User: The target is a DUF6876 domain-containing protein from Comamonadaceae: MNDGHELLRNMQQFSGAEQLFRHGLVRDFNYTEGVRFFAQNAGGGAYWLLDILATEPAIRSLVLDEREGCGFASVRLKVTGSKAHLIVDDGNGNTKFRRFVDPTDCPERPKTKLDPEGVWLFFIESSQLGDGKLCMTMMWPSER

The starting minibinder is: MLSEEEKVKEFEEFLKKRGYLNPKVIEKYKEDFLRFLQGDFKPKTTEEGLVLALIKLHIKENPELYKN

Co-folded model of the target and the binder:
Amino acid sequence: MNDGHELLRNMQQFSGAEQLFRHGLVRDFNYTEGVRFFAQNAGGGAYWLLDILATEPAIRSLVLDEREGCGFASVRLKVTGSKAHLIVDDGNGNTKFRRFVDPTDCPERPKTKLDPEGVWLFFIESSQLGDGKLCMTMMWPSER
Amino acid sequence: MLSEEEKVKEFEEFLKKRGYLNPKVIEKYKEDFLRFLQGDFKPKTTEEGLVLALIKLHIKENPELYKN
């Protein structure tokens, strides 16, 4: 799906995170229906985004480390043309990780009056499993 | 049974389906996969750890190519 307007329109249908999916090999990284739709349909696919987020030590520490982290990450993906800038922060303006990706076929998020920045926004939160172990859950904002 | 060359090509297509499009990144990950097939890949960096995860996922999703 190469049209950012079409992708955004479809993403806006997701709310209330009814089902979670597990990353193929990173067993403590989960994602919502909306995030899976993005990974499957942004351009020719954007699982590379989930791969980076699930494996990056700075992000894992921010979300999973009970002493050094805060159990939360804000993920911003700014796409301009074929270039993407990935910025992850702690929700308080402190950037913890950044990466440029070039080229990508992930479409730009359309700029609108209500969203003039045109940035794909996701959240990653820590969650407690039944055995007390923490995991990461990546979600679209309306699925939080 | 696929040759190493054919397996590396399948891995390249797997990477492209996941949205990896940078030719330098693809070639590096293909080199790491070739080392893996030859028993010479021991990841030492975060990025090499990601490559190993991608290799394992690729094999898991394509078990028929890697029977034995």

Where do they meet?

Model: The site spans the target's helical residues from Ala46 to Pro57, loops around Leu25 and Pro103, and Arg99 on a strand. The binder approaches with the end of helix 1, the following loop and helix 3. All structures and effects here come from comparing computed complexes, and none is measured.

User: Choose one label for E5K: beneficial, detrimental or neutral.

Model: Predicted neutral. The binder's Glu5, in helix 1, has no steady target contact, and neither does lysine, which probably explains why reversing the charge matters little. The starting design remains the template, the best so far.

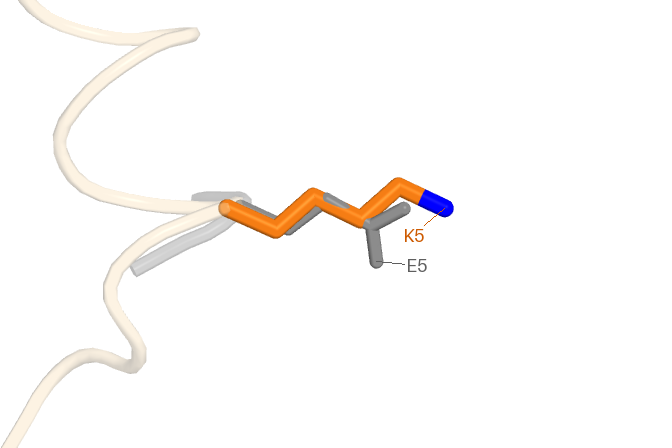
E5K, with no target residue near enough to draw; close-ups show old side chains in gray, new ones in orange and target residues in blue. Only one of the repeated predictions is pictured each time, with dashes for its possible hydrogen bonds; the discussion ignores those that don't recur across predictions.

User: Sort L65F into one of three bins: stronger binder, weaker binder or no change.

Model: No change is predicted. This binder loop position makes no lasting contact as leucine or phenylalanine, so the ring apparently has nothing to grip. The template stays.

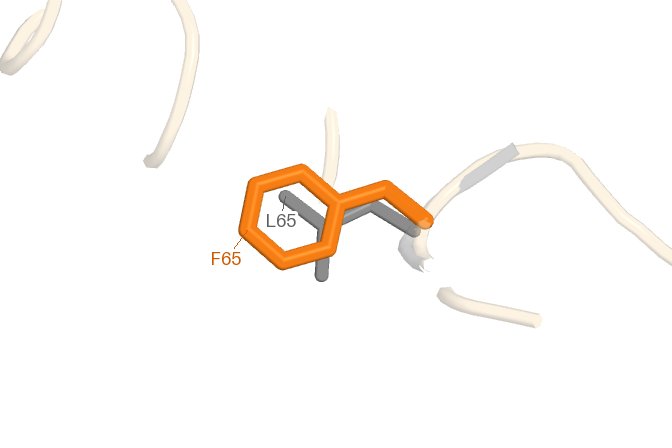
L65F, with no target residue close enough to show.

User: Is V51A+K60S something I'd regret ordering, binding-wise?

Model: Probably; predicted binding gets worse, and the complex is too uncertain to read. In the binder's helix 3, Lys60 hydrogen-bonds to the target's Gly24 backbone, while Val51 has no steady contact. Serine may be too short for that bond, or alanine may loosen the binder's fold. Neither replacement is kept.

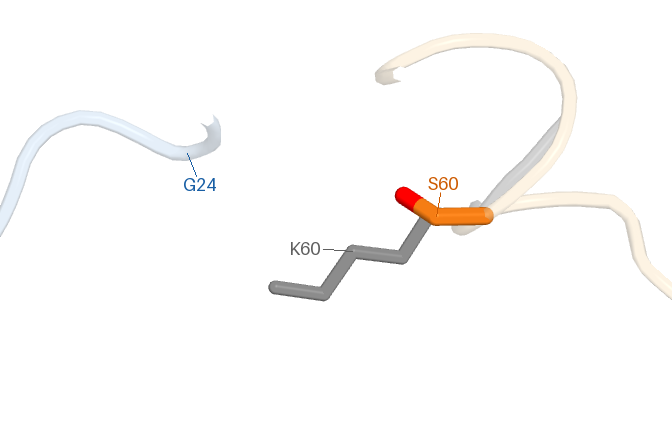
K60S beside the target's Gly24.

User: Does L21I+L57N compromise recognition of the target?

Model: No, predicted recognition is about the same. In the binder's loop, Ile21 rests on the target's Pro103, Thr104 and Asp105, as leucine does. In helix 3, Asn57 keeps leucine's contact with the target's Leu25 but loses Gly24, and the binder's Lys60 comes near the like-charged target Arg27. The template is unchanged.

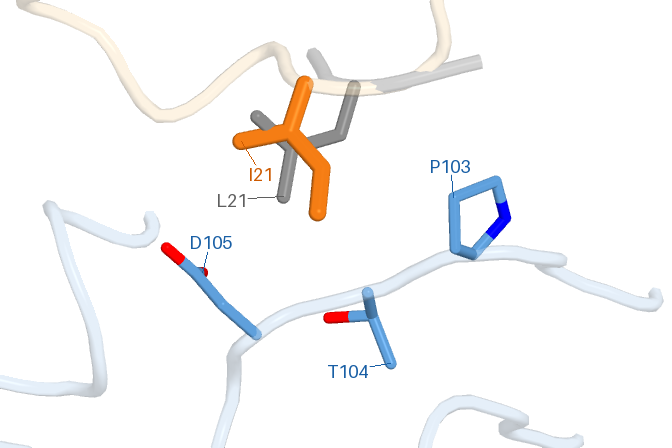
L21I against the target's Pro103, Thr104 and Asp105.

User: Which label fits R18N+L21I?

Model: Strongly detrimental in the prediction, with no reliable placement of the binder. Its Arg18, in helix 1, makes backbone hydrogen bonds with the target's Tyr47 and Trp48, lies against Tyr47 and forms a salt bridge with Asp51. Asparagine lacks that reach and charge. Since Ile21 is tolerated in the previous pair, R18N is the likelier cause. Both are dropped.

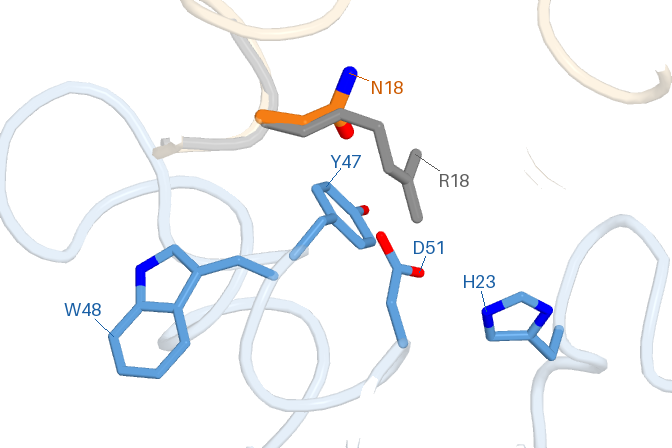
R18N laid onto the earlier design's pose, near the target's His23, Tyr47, Trp48 and Asp51.

User: Stronger, weaker or no change for N22M+E47L?

Model: A weaker binder is predicted, with an uncertain pose. The binder's loop residue Asn22 hydrogen-bonds to the target's Asp102 backbone and touches Pro103, while its Glu47, in helix 3, only grazes the target's Arg99. Both replacements remove polar groups, and their effects can't be separated. The template stands.

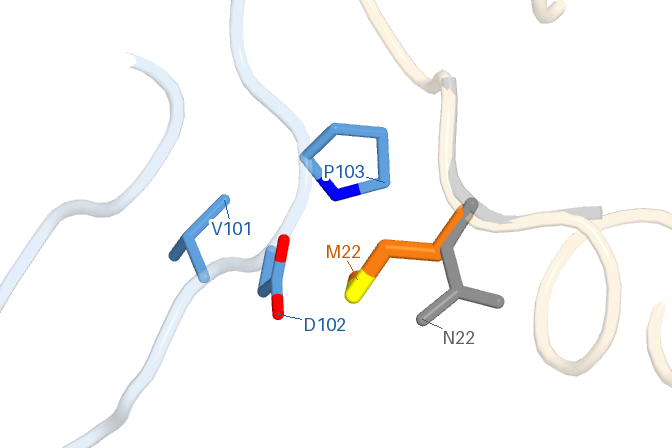
N22M near the target's Val101, Asp102 and Pro103.

User: Would I regret ordering N22S?

Model: Probably; predicted binding gets far worse, and no dependable pose emerges. Serine can hydrogen-bond but is shorter than the binder's Asn22, so it may miss the target's Asp102 backbone and cover less of Pro103. Asparagine stays.

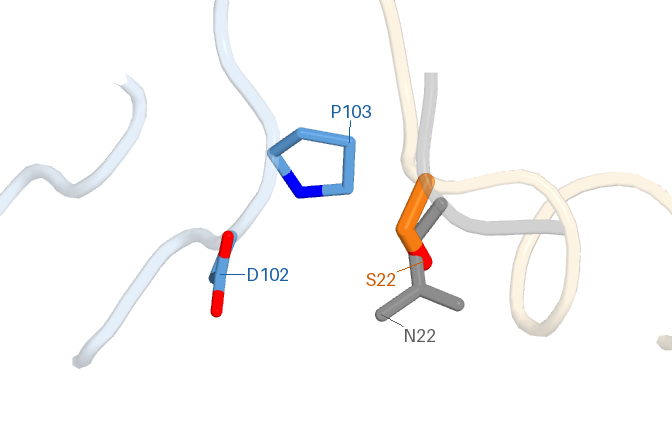
N22S laid onto the earlier design's pose, beside the target's Asp102 and Pro103.

User: Does A53L+L57F compromise recognition?

Model: No, predicted recognition improves. In the binder's helix 3, Ala53 only brushes the target's Leu25, whereas Leu53 packs against it. Phe57 keeps leucine's contacts with the target's Gly24 and Leu25. The binder's Leu54 also reaches Leu25, while its Lys56 loses touch. Better nonpolar coverage of this loop plausibly helps, though neither replacement can claim the gain alone. This becomes the template.

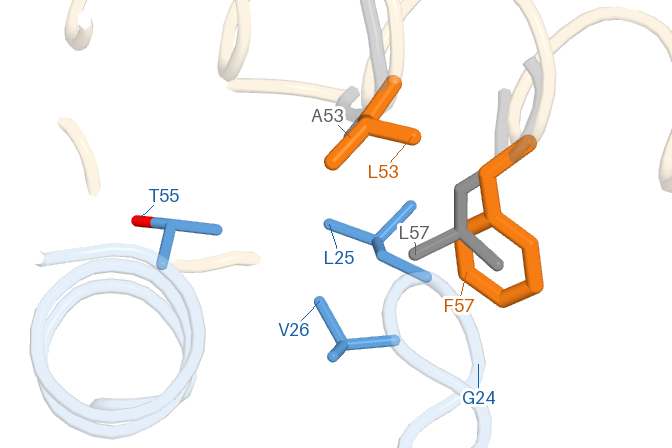
A53L+L57F by the target's Gly24, Leu25, Val26 and Thr55.

User: Beneficial, detrimental or neutral for T46K+L53V?

Model: Neutral, as computed. In the binder's helix 3, Lys46 keeps threonine's contact with the target's Pro57 and adds a salt bridge to Glu56. Val53 touches the target's Thr55 as well as Leu25. Nearby, the binder's Lys56 regains Leu25, Phe57 meets His23 and Lys60 bonds to Gly24, while Leu54 leaves Leu25. The added contacts bring no clear gain, so the template stays.

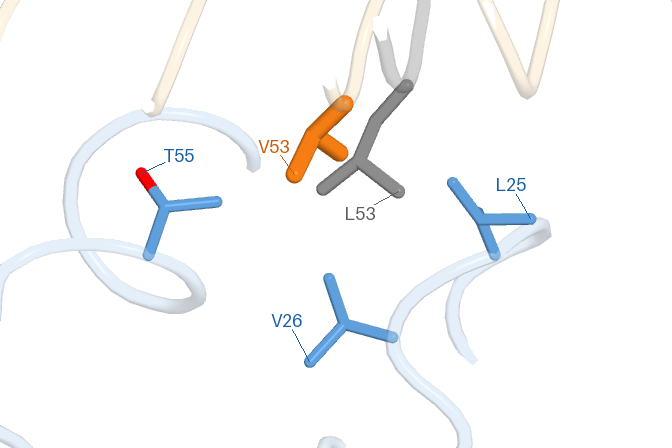
L53V among the target's Leu25, Val26 and Thr55.

User: Which bin does E47D fall into?

Model: Weaker binder, by a large predicted margin. The binder's Glu47 has no steady contact in this template, while the shorter aspartate forms a salt bridge with the target's Arg99. That looks favorable, so the contacts don't explain the drop. The template keeps glutamate.

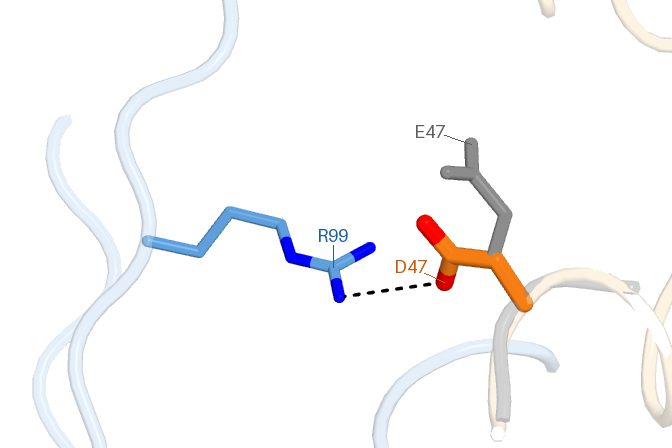
E47D next to the target's Arg99.

User: Is E47D+L53V an order I'd regret?

Model: No, it improves predicted binding. The binder's Asp47 again pairs with the target's Arg99, and Val53 adds Thr55 to the Leu25 contact. The binder's Leu54 shifts from the target's Leu25 to Asp51, Lys56 returns to Leu25, and Lys60 bonds to the Gly24 backbone.

Valine is the only difference from the previous design, so it matters when Asp47 is present. Perhaps its smaller side chain lets helix 3 settle in a way that suits the salt bridge. The pair joins Phe57 in the new template.

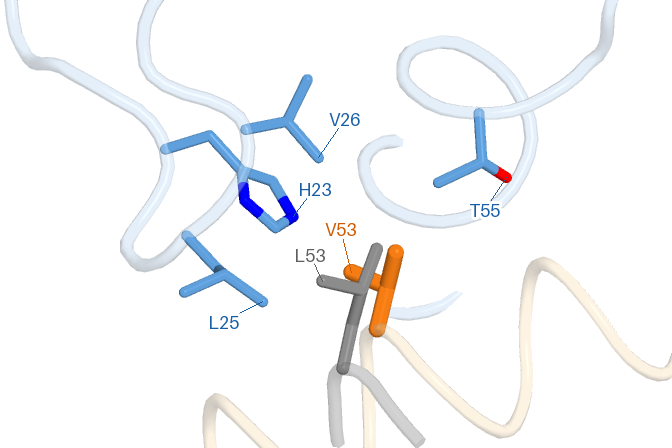
L53V with the target's His23, Leu25, Val26 and Thr55.

User: Does T46S compromise recognition?

Model: Yes, predicted recognition is badly compromised. Like the binder's Thr46, serine touches the target's Pro57, and it adds a hydrogen bond to Glu56. Losing threonine's methyl group may thin the packing, but the contacts don't account for so large a loss. Threonine stays.

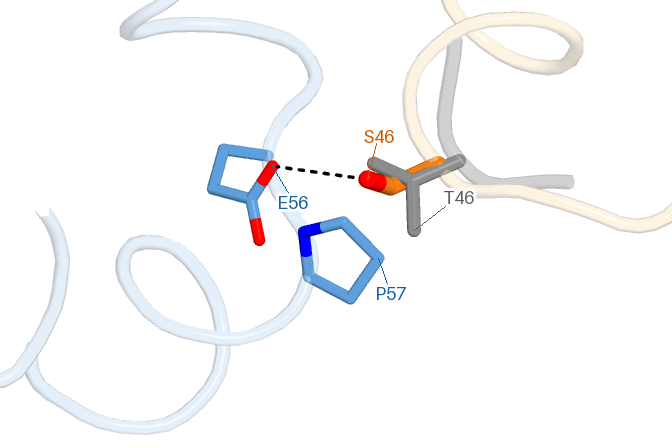
T46S beside the target's Glu56 and Pro57.

User: What label does R18H+T46L get?

Model: Strongly detrimental, by prediction, and the binder can't be placed with confidence. Histidine is shorter than the binder's Arg18 and mostly uncharged, a poor partner for the target's Asp51. Leucine also changes the shape that the binder's Thr46 presents to the target's Pro57. Either could contribute, and neither is kept.

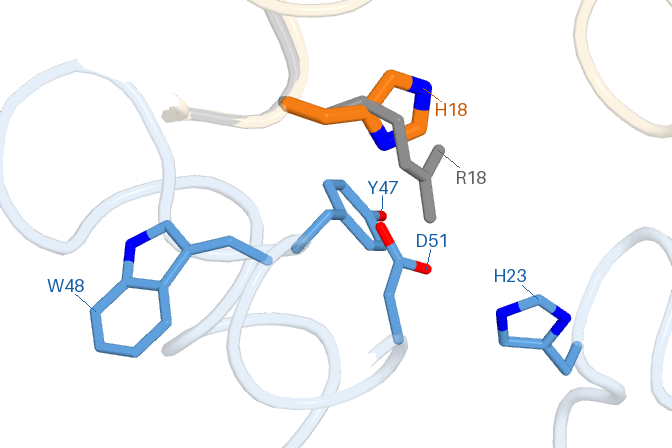
R18H laid onto the earlier design's pose, by the target's His23, Tyr47, Trp48 and Asp51.

User: Is L54F a stronger binder, a weaker one or no change?

Model: Much weaker, as modelled, with no trustworthy pose. The binder's Leu54, in helix 3, lies against the target's Asp51, the partner of its Arg18 and Tyr20. A rigid ring may crowd that arrangement. The template keeps leucine.

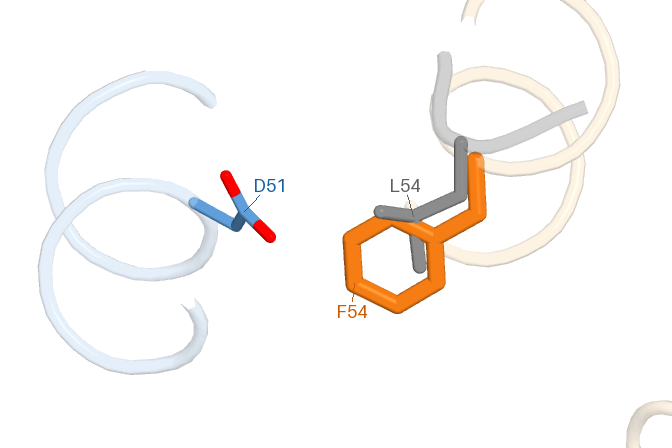
L54F next to the target's Asp51.

User: Would I regret F57L, binding-wise?

Model: No, predicted binding improves. Either residue at binder position 57 rests on the target's Gly24, and the only contact change is that the binder's Asn22 stops packing on the target's Asp102, so the contacts don't explain the gain. It does suggest the earlier A53L+L57F improvement may owe little to the ring. This is the new template.

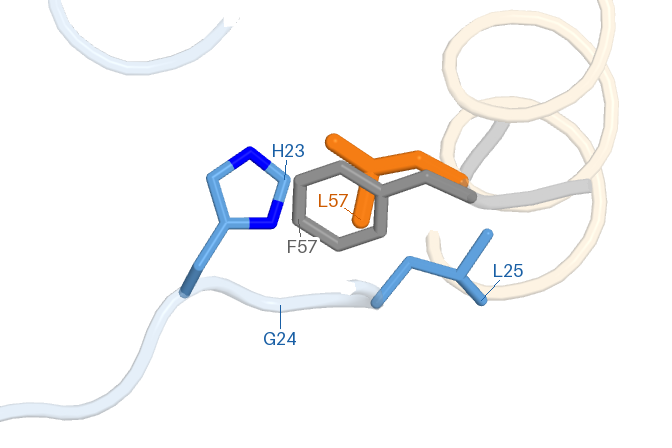
F57L near the target's His23, Gly24 and Leu25.

User: Does R18Y compromise recognition?

Model: Yes, severely in the prediction, and the pose becomes unreliable. Tyrosine could in principle pack on the target's Tyr47, but it can't supply the salt bridge from the binder's Arg18 to the target's Asp51. Asparagine, histidine and tyrosine all lack arginine's long, positive side chain, which is probably what this spot needs. Arginine stays.

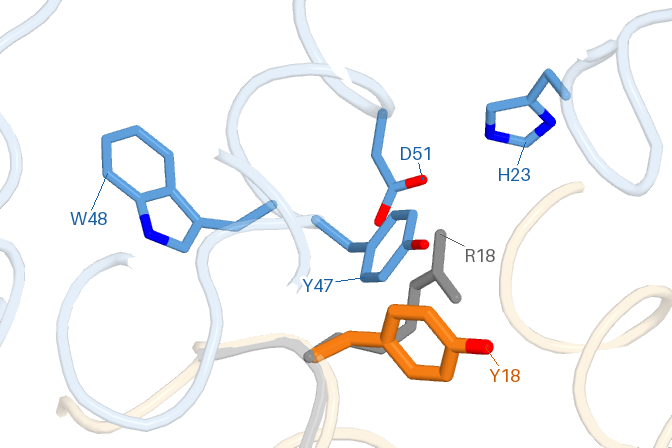
R18Y laid onto the earlier design's pose, near the target's His23, Tyr47, Trp48 and Asp51.

User: Choose a label for L21N+L54N.

Model: Detrimental, with a large predicted loss. The binder's Asn21 trades leucine's packing on the target's Pro103, Thr104 and Asp105 for a hydrogen bond to Asp105, and its Asn54 hardly reaches the target's Asp51. The binder's Arg18 loses its backbone bond to Trp48, Thr46 leaves Pro57, and Leu50 gains Ile52 but loses Thr55. Removing two nonpolar supports seems to shift the whole binder, though their shares are unknown. Neither is kept.

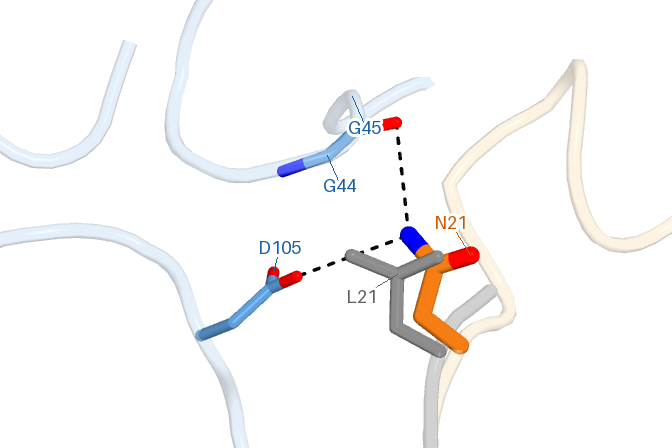
L21N with the old binder laid onto the new pose, near the target's Gly44, Gly45 and Asp105.

User: Which design is best overall?

Model: The template left by F57L: MLSEEEKVKEFEEFLKKRGYLNPKVIEKYKEDFLRFLQGDFKPKTTDEGLVLVLIKLHIKENPELYKN

It differs from the start only by E47D+A53V, yet is predicted to bind far better, with a confidently modelled interface.

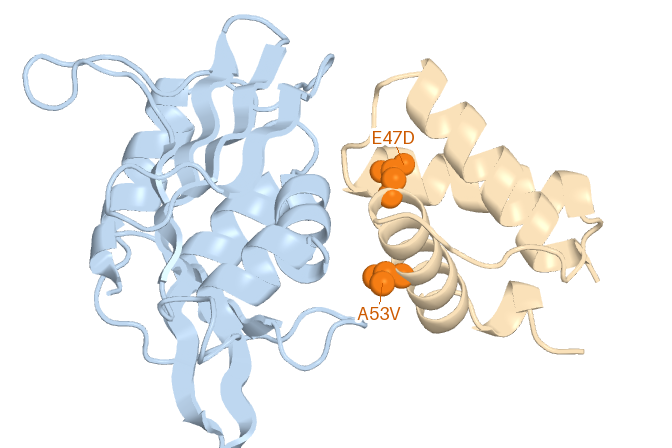
The final complex, with the target pale blue, the binder pale orange and side chains that differ from the start as orange spheres.

User: What does this target want from a binder?

Model: The predictions favor arginine at binder position 18 and tyrosine at 20, engaging the target's Tyr47, Trp48 and Asp51. Along the target's Asp102 to Asp105 loop, they favor leucine or perhaps isoleucine at 21, and asparagine at 22 for its hydrogen bond to the backbone.

In helix 3, they favor Thr46 on the target's Pro57, Leu50 and Leu54 on Asp51, and Val53, Lys56, Leu57 and Lys60 around the Gly24 to Val26 loop. The binder's Asp47 suits the target's Arg99 when paired with Val53, but fares poorly with Leu53.

They disfavor replacing the binder's Arg18, serine at 22 or 46, phenylalanine at 54, and asparagines at both 21 and 54. A new salt bridge or hydrogen bond is not enough to expect tighter binding if the surrounding packing doesn't fit.